Binder mutations against GspI

A tryptophan sits in a loop near the end of the target, alongside a helical face of leucines and polar side chains. The target is GspI, a type II secretion system protein from Gammaproteobacteria, and the binder is an 86-residue helical miniprotein. All structures and binding effects here are model predictions, and experiments could show otherwise.

Target: MTQSNGLLRDRSIALLAAQNQLAEFRLEGQLKAGMKTLDCDQGRLLLRCDQTLSAMAGSTMMRVNVRVSERERQGPPLARLETILGRPWVKPQ

Starting binder: MSEEKEVEEAIRERAKALLKALAQVVAPILESGPSGEVVERVLELLETKKDRVIRRLVSSRSPEYVSYAKEVLEEYFKSFLEILSS

Predicted structure:
Amino acid sequence: MTQSNGLLRDRSIALLAAQNQLAEFRLEGQLKAGMKTLDCDQGRLLLRCDQTLSAMAGSTMMRVNVRVSERERQGPPLARLETILGRPWVKPQ
Amino acid sequence: MSEEKEVEEAIRERAKALLKALAQVVAPILESGPSGEVVERVLELLETKKDRVIRRLVSSRSPEYVSYAKEVLEEYFKSFLEILSS
Repeated sequence: MTQSNGLLRDRSIALLAAQNQLAEFRLEGQLKAGMKTLDCDQGRLLLRCDQTLSAMAGSTMMRVNVRVSERERQGPPLARLETILGRPWVKPQ
Repeated sequence: MSEEKEVEEAIRERAKALLKALAQVVAPILESGPSGEVVERVLELLETKKDRVIRRLVSSRSPEYVSYAKEVLEEYFKSFLEILSS
């Protein structure tokens, strides 16, 4: 049992979960500022995704932070991604 | 109008399902441990699956949203490949 290999494995899987959450945000037609927590399991790893969307002053762009942790476990998150999303999907016209 | 939004929602849900299915293939590979060979295996899988996954987003209705959703999937693959290659 090697803790460093297990941690790197878990972080890689958590990054997959974070990337999937980001893609789902980009697919949405409306984004609301706020905080949301949901289960984002990947394979056998039980994960919790903590999502924070905040409006940027003077802009339609939003700052997104996704923090991924093991569900039921205290400690620092396994992964976090922060990025800026442009406007939500709006039909061209 | 609501009919077009229903088509967009269907396309969105299909894209989400494709990402979930891809994750179900990738996650077990990553569970074998983060080695150079494991990373290369995932990179190769992502490269070979990208076009097939994106091509499965089809609809003759809402072509602008289909194009947008394909762009989102392409950015997903690009970002994931960059993270794994770093």

Mutated positions always belong to the binder, which meets the target with helix 1 (including positions 4 to 31) and helix 3 (including 64 to 83).

1. The mutations are L to K at position 19, L to R at 30, E to D at 31 and E to D at 64. On the target, L19 grazes N20 and A23, L30 rests on S12 and I13, E31 salt-bridges R44, and E64 lies against W89 and P92. The set is predicted to impair binding severely. No reliable pose emerges, perhaps because two leucines give way to charges.

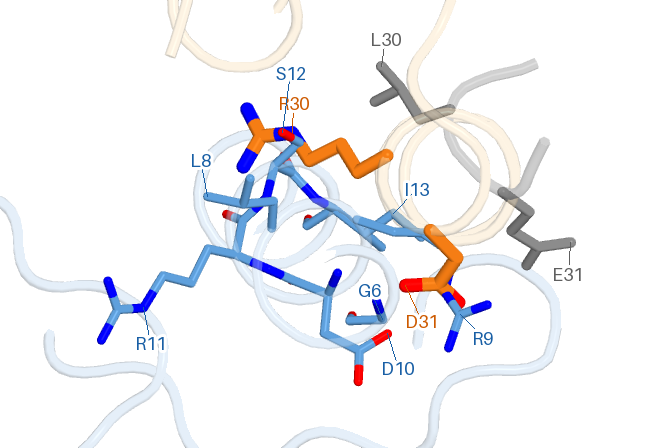
E31D and L30R near target R9, S12 and I13, overlaid on the earlier pose, with old side chains gray, new ones orange and target residues blue. Each close-up shows one of several predicted models, with close polar atoms joined by dashes; the description keeps to bonds found in a majority of the models.

2. R to D at position 12 comes with L to F at 30. R12 hydrogen-bonds to the target's L27 backbone and touches E28, while L30 meets S12 and I13. The pair seems to hurt predicted binding badly. The mutant has no dependable placement; aspartate may repel target E28, and phenylalanine may be too bulky.

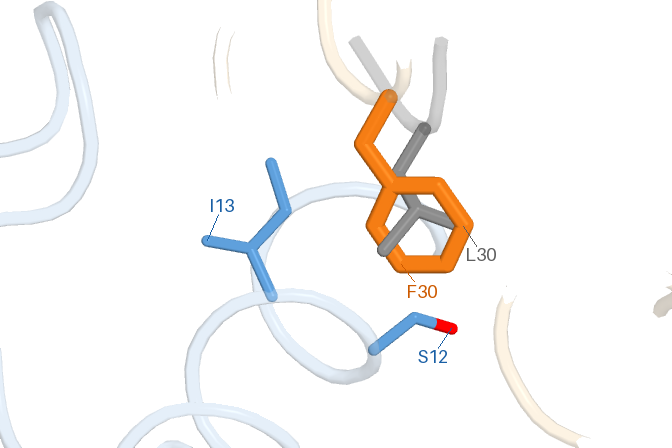
L30F beside target S12 and I13.

3. This mutant has E to L at position 8, K to Y at 16, E to K at 31 and I to Q at 83. E8 hydrogen-bonds to target W89, K16 and E31 pair with target E28 and R44, and I83 contacts L15 and Q19. Predicted affinity afterward is greatly reduced. The docking is uncertain, plausibly because both salt-bridging charges are removed or reversed.

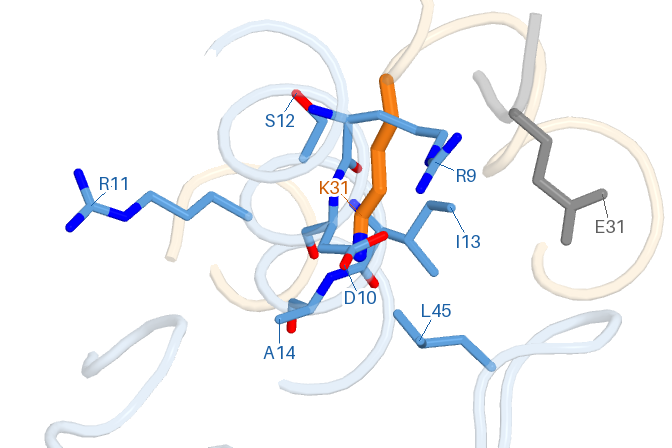
E31K near target R9, S12 and I13, overlaid on the earlier pose.

4. L to T at position 19 accompanies E to I at 64. L19 lightly brushes target N20 and A23, and E64 touches W89 and P92. The mutant's computed affinity sinks far below the best design so far. No clear complex forms. Both replacements branch at the beta carbon, which could strain their helices.

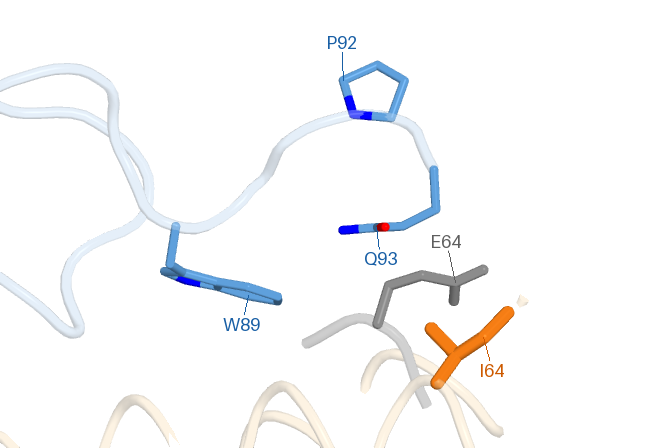
E64I beside target W89, P92 and Q93.

5. The mutations are K to N at position 16, L to I at 19, L to D at 30 and Y to R at 65. On the target, K16 pairs with E28, L19 skims N20 and A23, L30 covers S12 and I13, and Y65 touches W89 and bonds to the L27 backbone. Predicted binding deteriorates sharply. The pose is unresolved; charges beside target I13 and W89 may be costly.

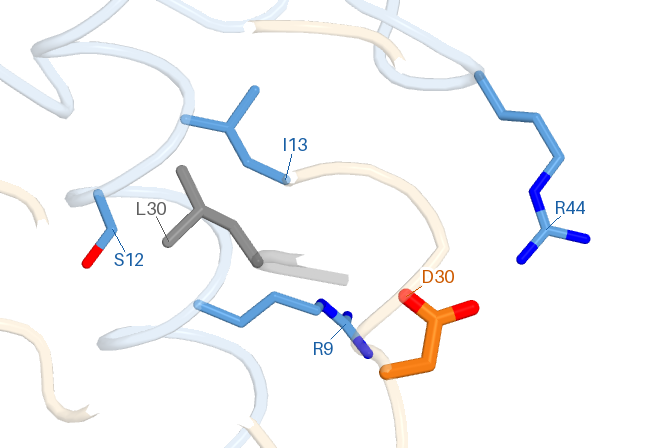
L30D near target R9, S12, I13 and R44, overlaid on the earlier pose.

6. A to F at position 15 joins V to K at 72. Both old residues contact target L27, and V72 also meets A23 and R26. The pair is expected to impair binding heavily. With no trustworthy pose, the cause is a guess: the ring may crowd target L27, or lysine may repel R26.

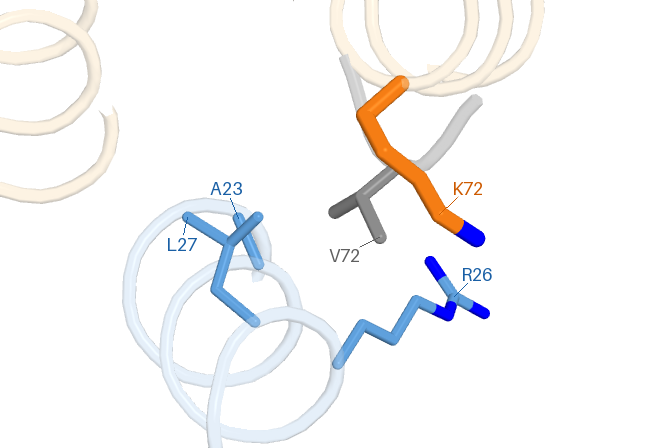
V72K beside target A23, R26 and L27.

7. R to K at position 12 comes with L to H at 19. R12 bonds to the target's L27 backbone, and L19 just reaches N20 and A23. These mutations seem to hurt modelled binding greatly. No convincing fit appears. Lysine keeps the charge but may not reproduce arginine's hydrogen bonding, and histidine is more polar than leucine.

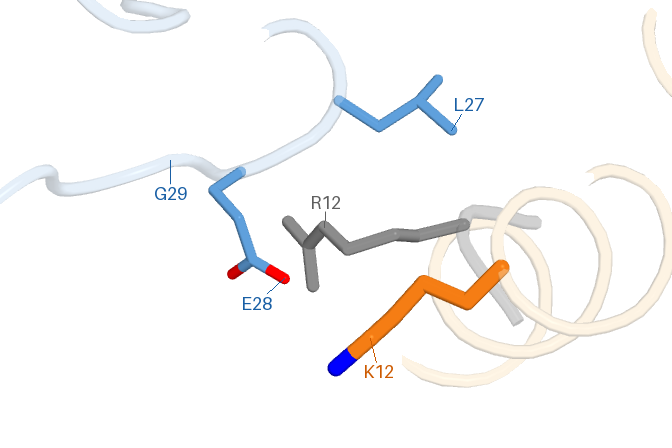
R12K near target L27, E28 and G29, overlaid on the earlier pose.

8. This mutant has V to A at position 26, L to I at 30, Y to L at 65 and V to I at 72. On the target, V26 touches L16, L30 meets S12 and I13, Y65 contacts W89 and the L27 backbone, and V72 sits on A23, R26 and L27. Predicted affinity is improved, and all four mutations carry forward. A26 only grazes target L16, I30 keeps I13, L65 keeps W89 without the backbone bond, and I72 retains the valine's partners. Binder E8 leaves target W89, while L19 settles against N20. Nonpolar replacements may refine the fit, though none can be credited alone.

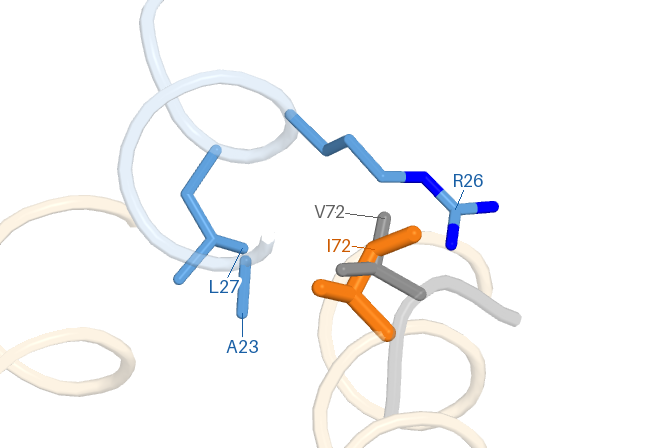
V72I beside target A23, R26 and L27.

9. L to F at position 19 accompanies K to R at 20. L19 now lies against target N20, A23 and E24, while K20 has no steady partner. Predicted affinity sinks far below the best design so far, mutant 8. The placement is unreliable. Since position 20 makes no lasting contact, the bulkier residue at 19 is the likelier cause.

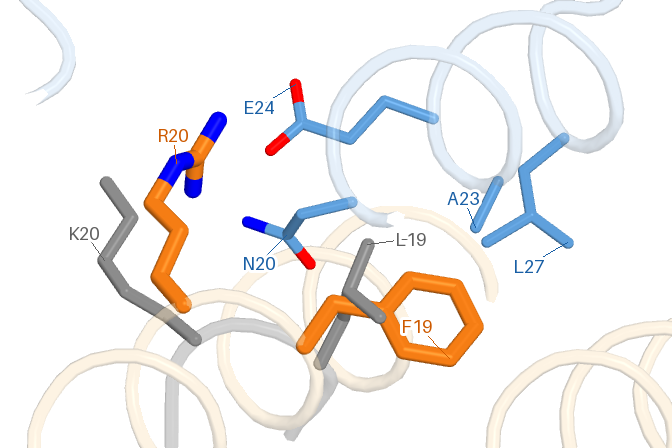
L19F and K20R near target N20, A23, E24 and L27.

10. The mutations are K to R at position 16 and Y to K at 68. K16 touches target L27 and salt-bridges E28; Y68 lies on W89 and bonds to the R26 backbone. Computed binding deteriorates steeply. No firm pose remains, possibly because lysine replaces neither the tyrosine's ring nor its hydroxyl.

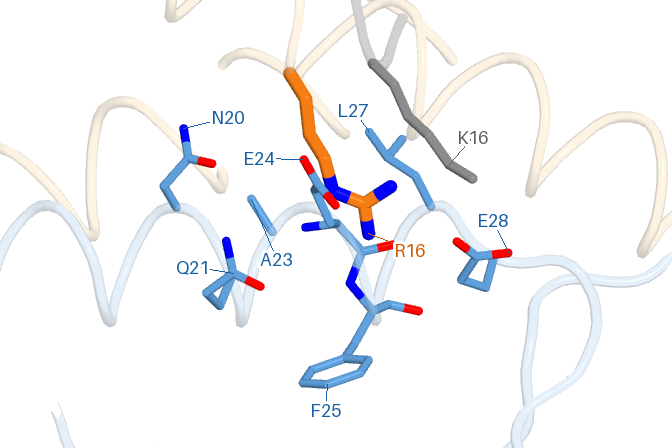
K16R near target E24, L27 and E28, overlaid on the earlier pose.

11. L to W at position 19 joins A to E at 26. L19 contacts target N20, A23 and E24, and A26 skims L16. The pair is predicted to impair binding severely. The complex is poorly defined, and a large ring or a charge beside target L16 could each be responsible.

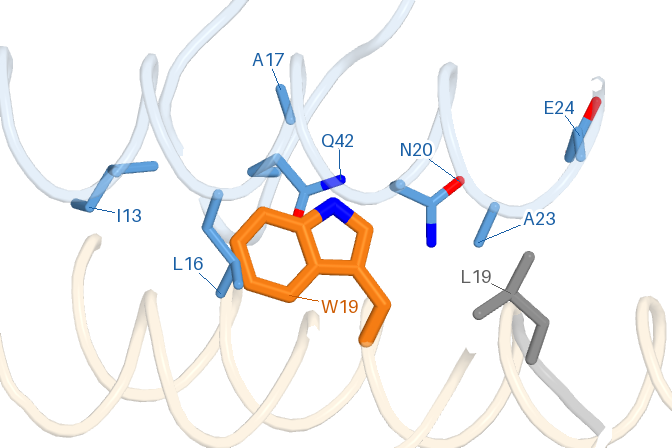
L19W near target L16, N20, A23 and E24, overlaid on the earlier pose.

12. E to I at position 64 comes with S to L at 79. E64 touches target P92, and S79 touches Q19. The pair seems to hurt predicted binding badly, leaving no credible pose. Both mutants carrying I64 lose their placement, which suggests a polar residue suits that spot, though each has a second mutation.

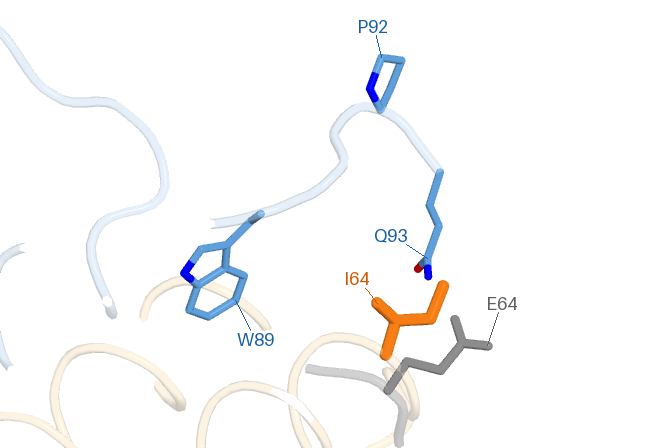
E64I beside target W89, P92 and Q93.

13. This mutant has L to F at position 19, Y to L at 76, S to V at 79 and F to V at 80. On the target, L19 meets N20, A23 and E24, Y76 spans L16, Q19 and N20, S79 touches Q19, and F80 touches L16. Predicted affinity is greatly reduced. The binder shifts: F19 contacts target A23 and L27, L76 keeps only Q19, and both valines scarcely reach their partners. Thinner coverage of target L16 may contribute.

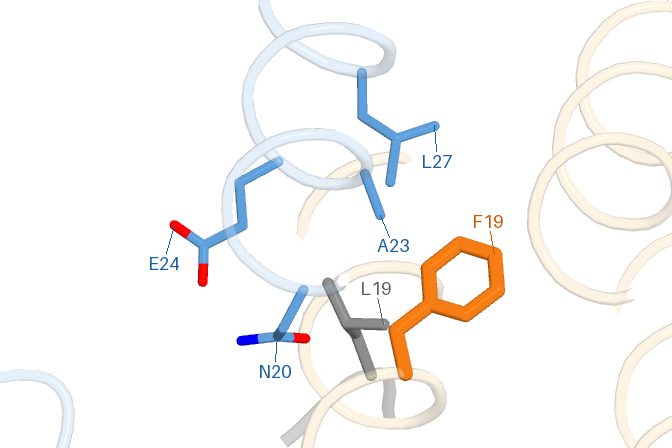
L19F beside target N20, A23, E24 and L27.

14. E to R at position 75 accompanies I to V at 83. E75 salt-bridges target R26, and I83 covers S12, L15 and L16. Modelled affinity sinks far below the best design so far. R75 puts a positive charge near target R26, and V83 loses L15, so repulsion and reduced packing are both plausible causes.

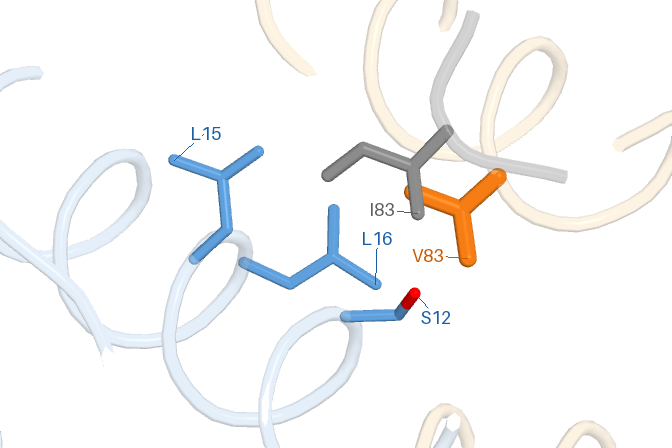
I83V beside target S12, L15 and L16.

15. The mutations are R to A at position 12 and A to I at 27. R12 bonds to the backbones of target L27 and W89 and touches G29; A27 touches Q42. Modelled binding deteriorates sharply. A12 hardly reaches target L27, while I27 keeps Q42. The missing arginine hydrogen bonds are the likelier explanation.

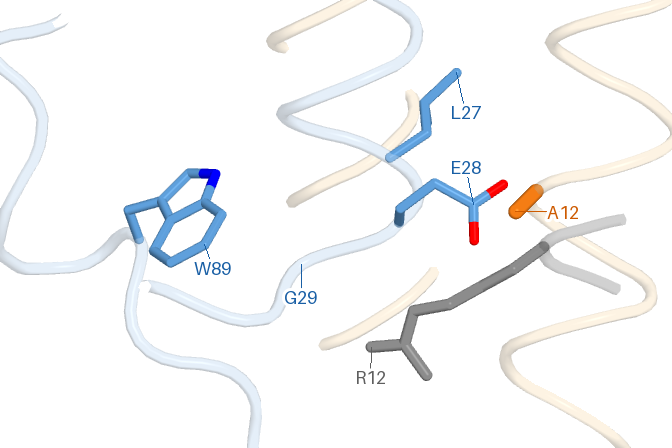
R12A near target L27, E28, G29 and W89.

16. Y to F at position 76 joins F to V at 80. Y76 contacts target L16, Q19 and N20, and F80 rests on L16. The pair is predicted to improve binding, and both mutations carry forward. F76 keeps those partners and adds target A23. V80 only brushes L16, but binder A26 now packs there. Mutant 13 also carries V80, so the smaller side chain may help only when a ring remains at 76.

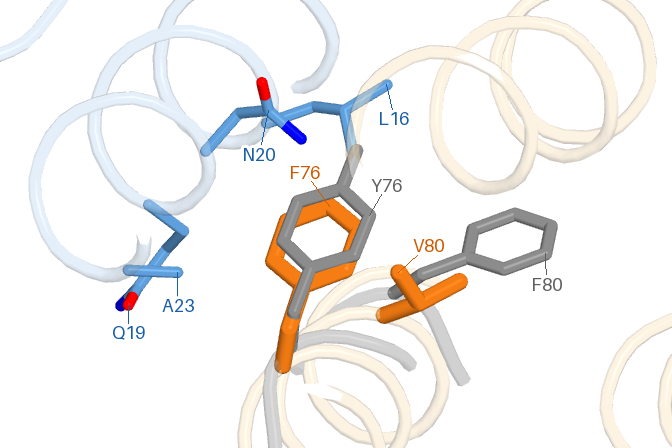
Y76F and F80V near target L16, Q19, N20 and A23.

17. E to D at position 31 comes with Y to L at 68. E31 touches target I13 and hydrogen-bonds to R9 and the R44 backbone; Y68 contacts W89 and bonds to the R26 backbone. The pair seems to hurt predicted binding. D31 gains a salt bridge with target R44, while L68 keeps W89 but loses the hydrogen bond. That loss, along with the broken salt bridge from binder E4 to target K91, may outweigh the gain.

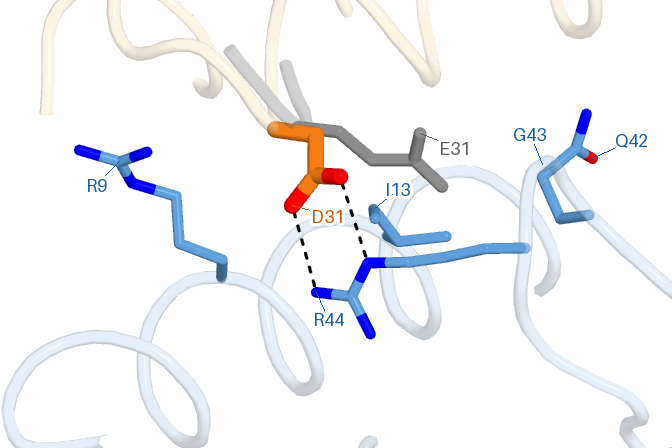
E31D near target R9, I13 and R44.

The best design overall is mutant 16, which adds F76 and V80 to the A26, I30, L65 and I72 of mutant 8. It is predicted to bind far better than the start, with a confidently modelled interface.

Final binder: MSEEKEVEEAIRERAKALLKALAQVAAPIIESGPSGEVVERVLELLETKKDRVIRRLVSSRSPELVSYAKEILEEFFKSVLEILSS

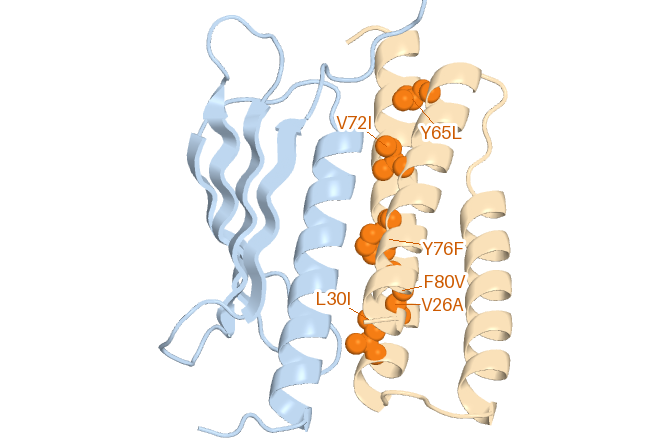
The final complex, with the target pale blue, the binder pale orange and side chains that differ from the start as orange spheres.

The predictions favor closely fitted nonpolar side chains along the target's helix: isoleucines at binder positions 30 and 83 around target S12, I13, L15 and L16, phenylalanine at 76 across L16 to A23, and L19 and I72 near target A23 and L27. Small residues suit binder positions 15, 26 and 80, and binder L65 and Y68 cover target W89.

Around this core, they favor binder R12 and Y68 bonding to the target backbone, binder K16 opposite target E28, and acidic residues at binder positions 4, 31 and 75 near target K91, R44 and R26. They disfavor charges in the nonpolar core, charge reversals at its rim, isoleucine at 64 and replacements for binder L19. Every mutant combines several mutations, so each preference for a single position remains an inference.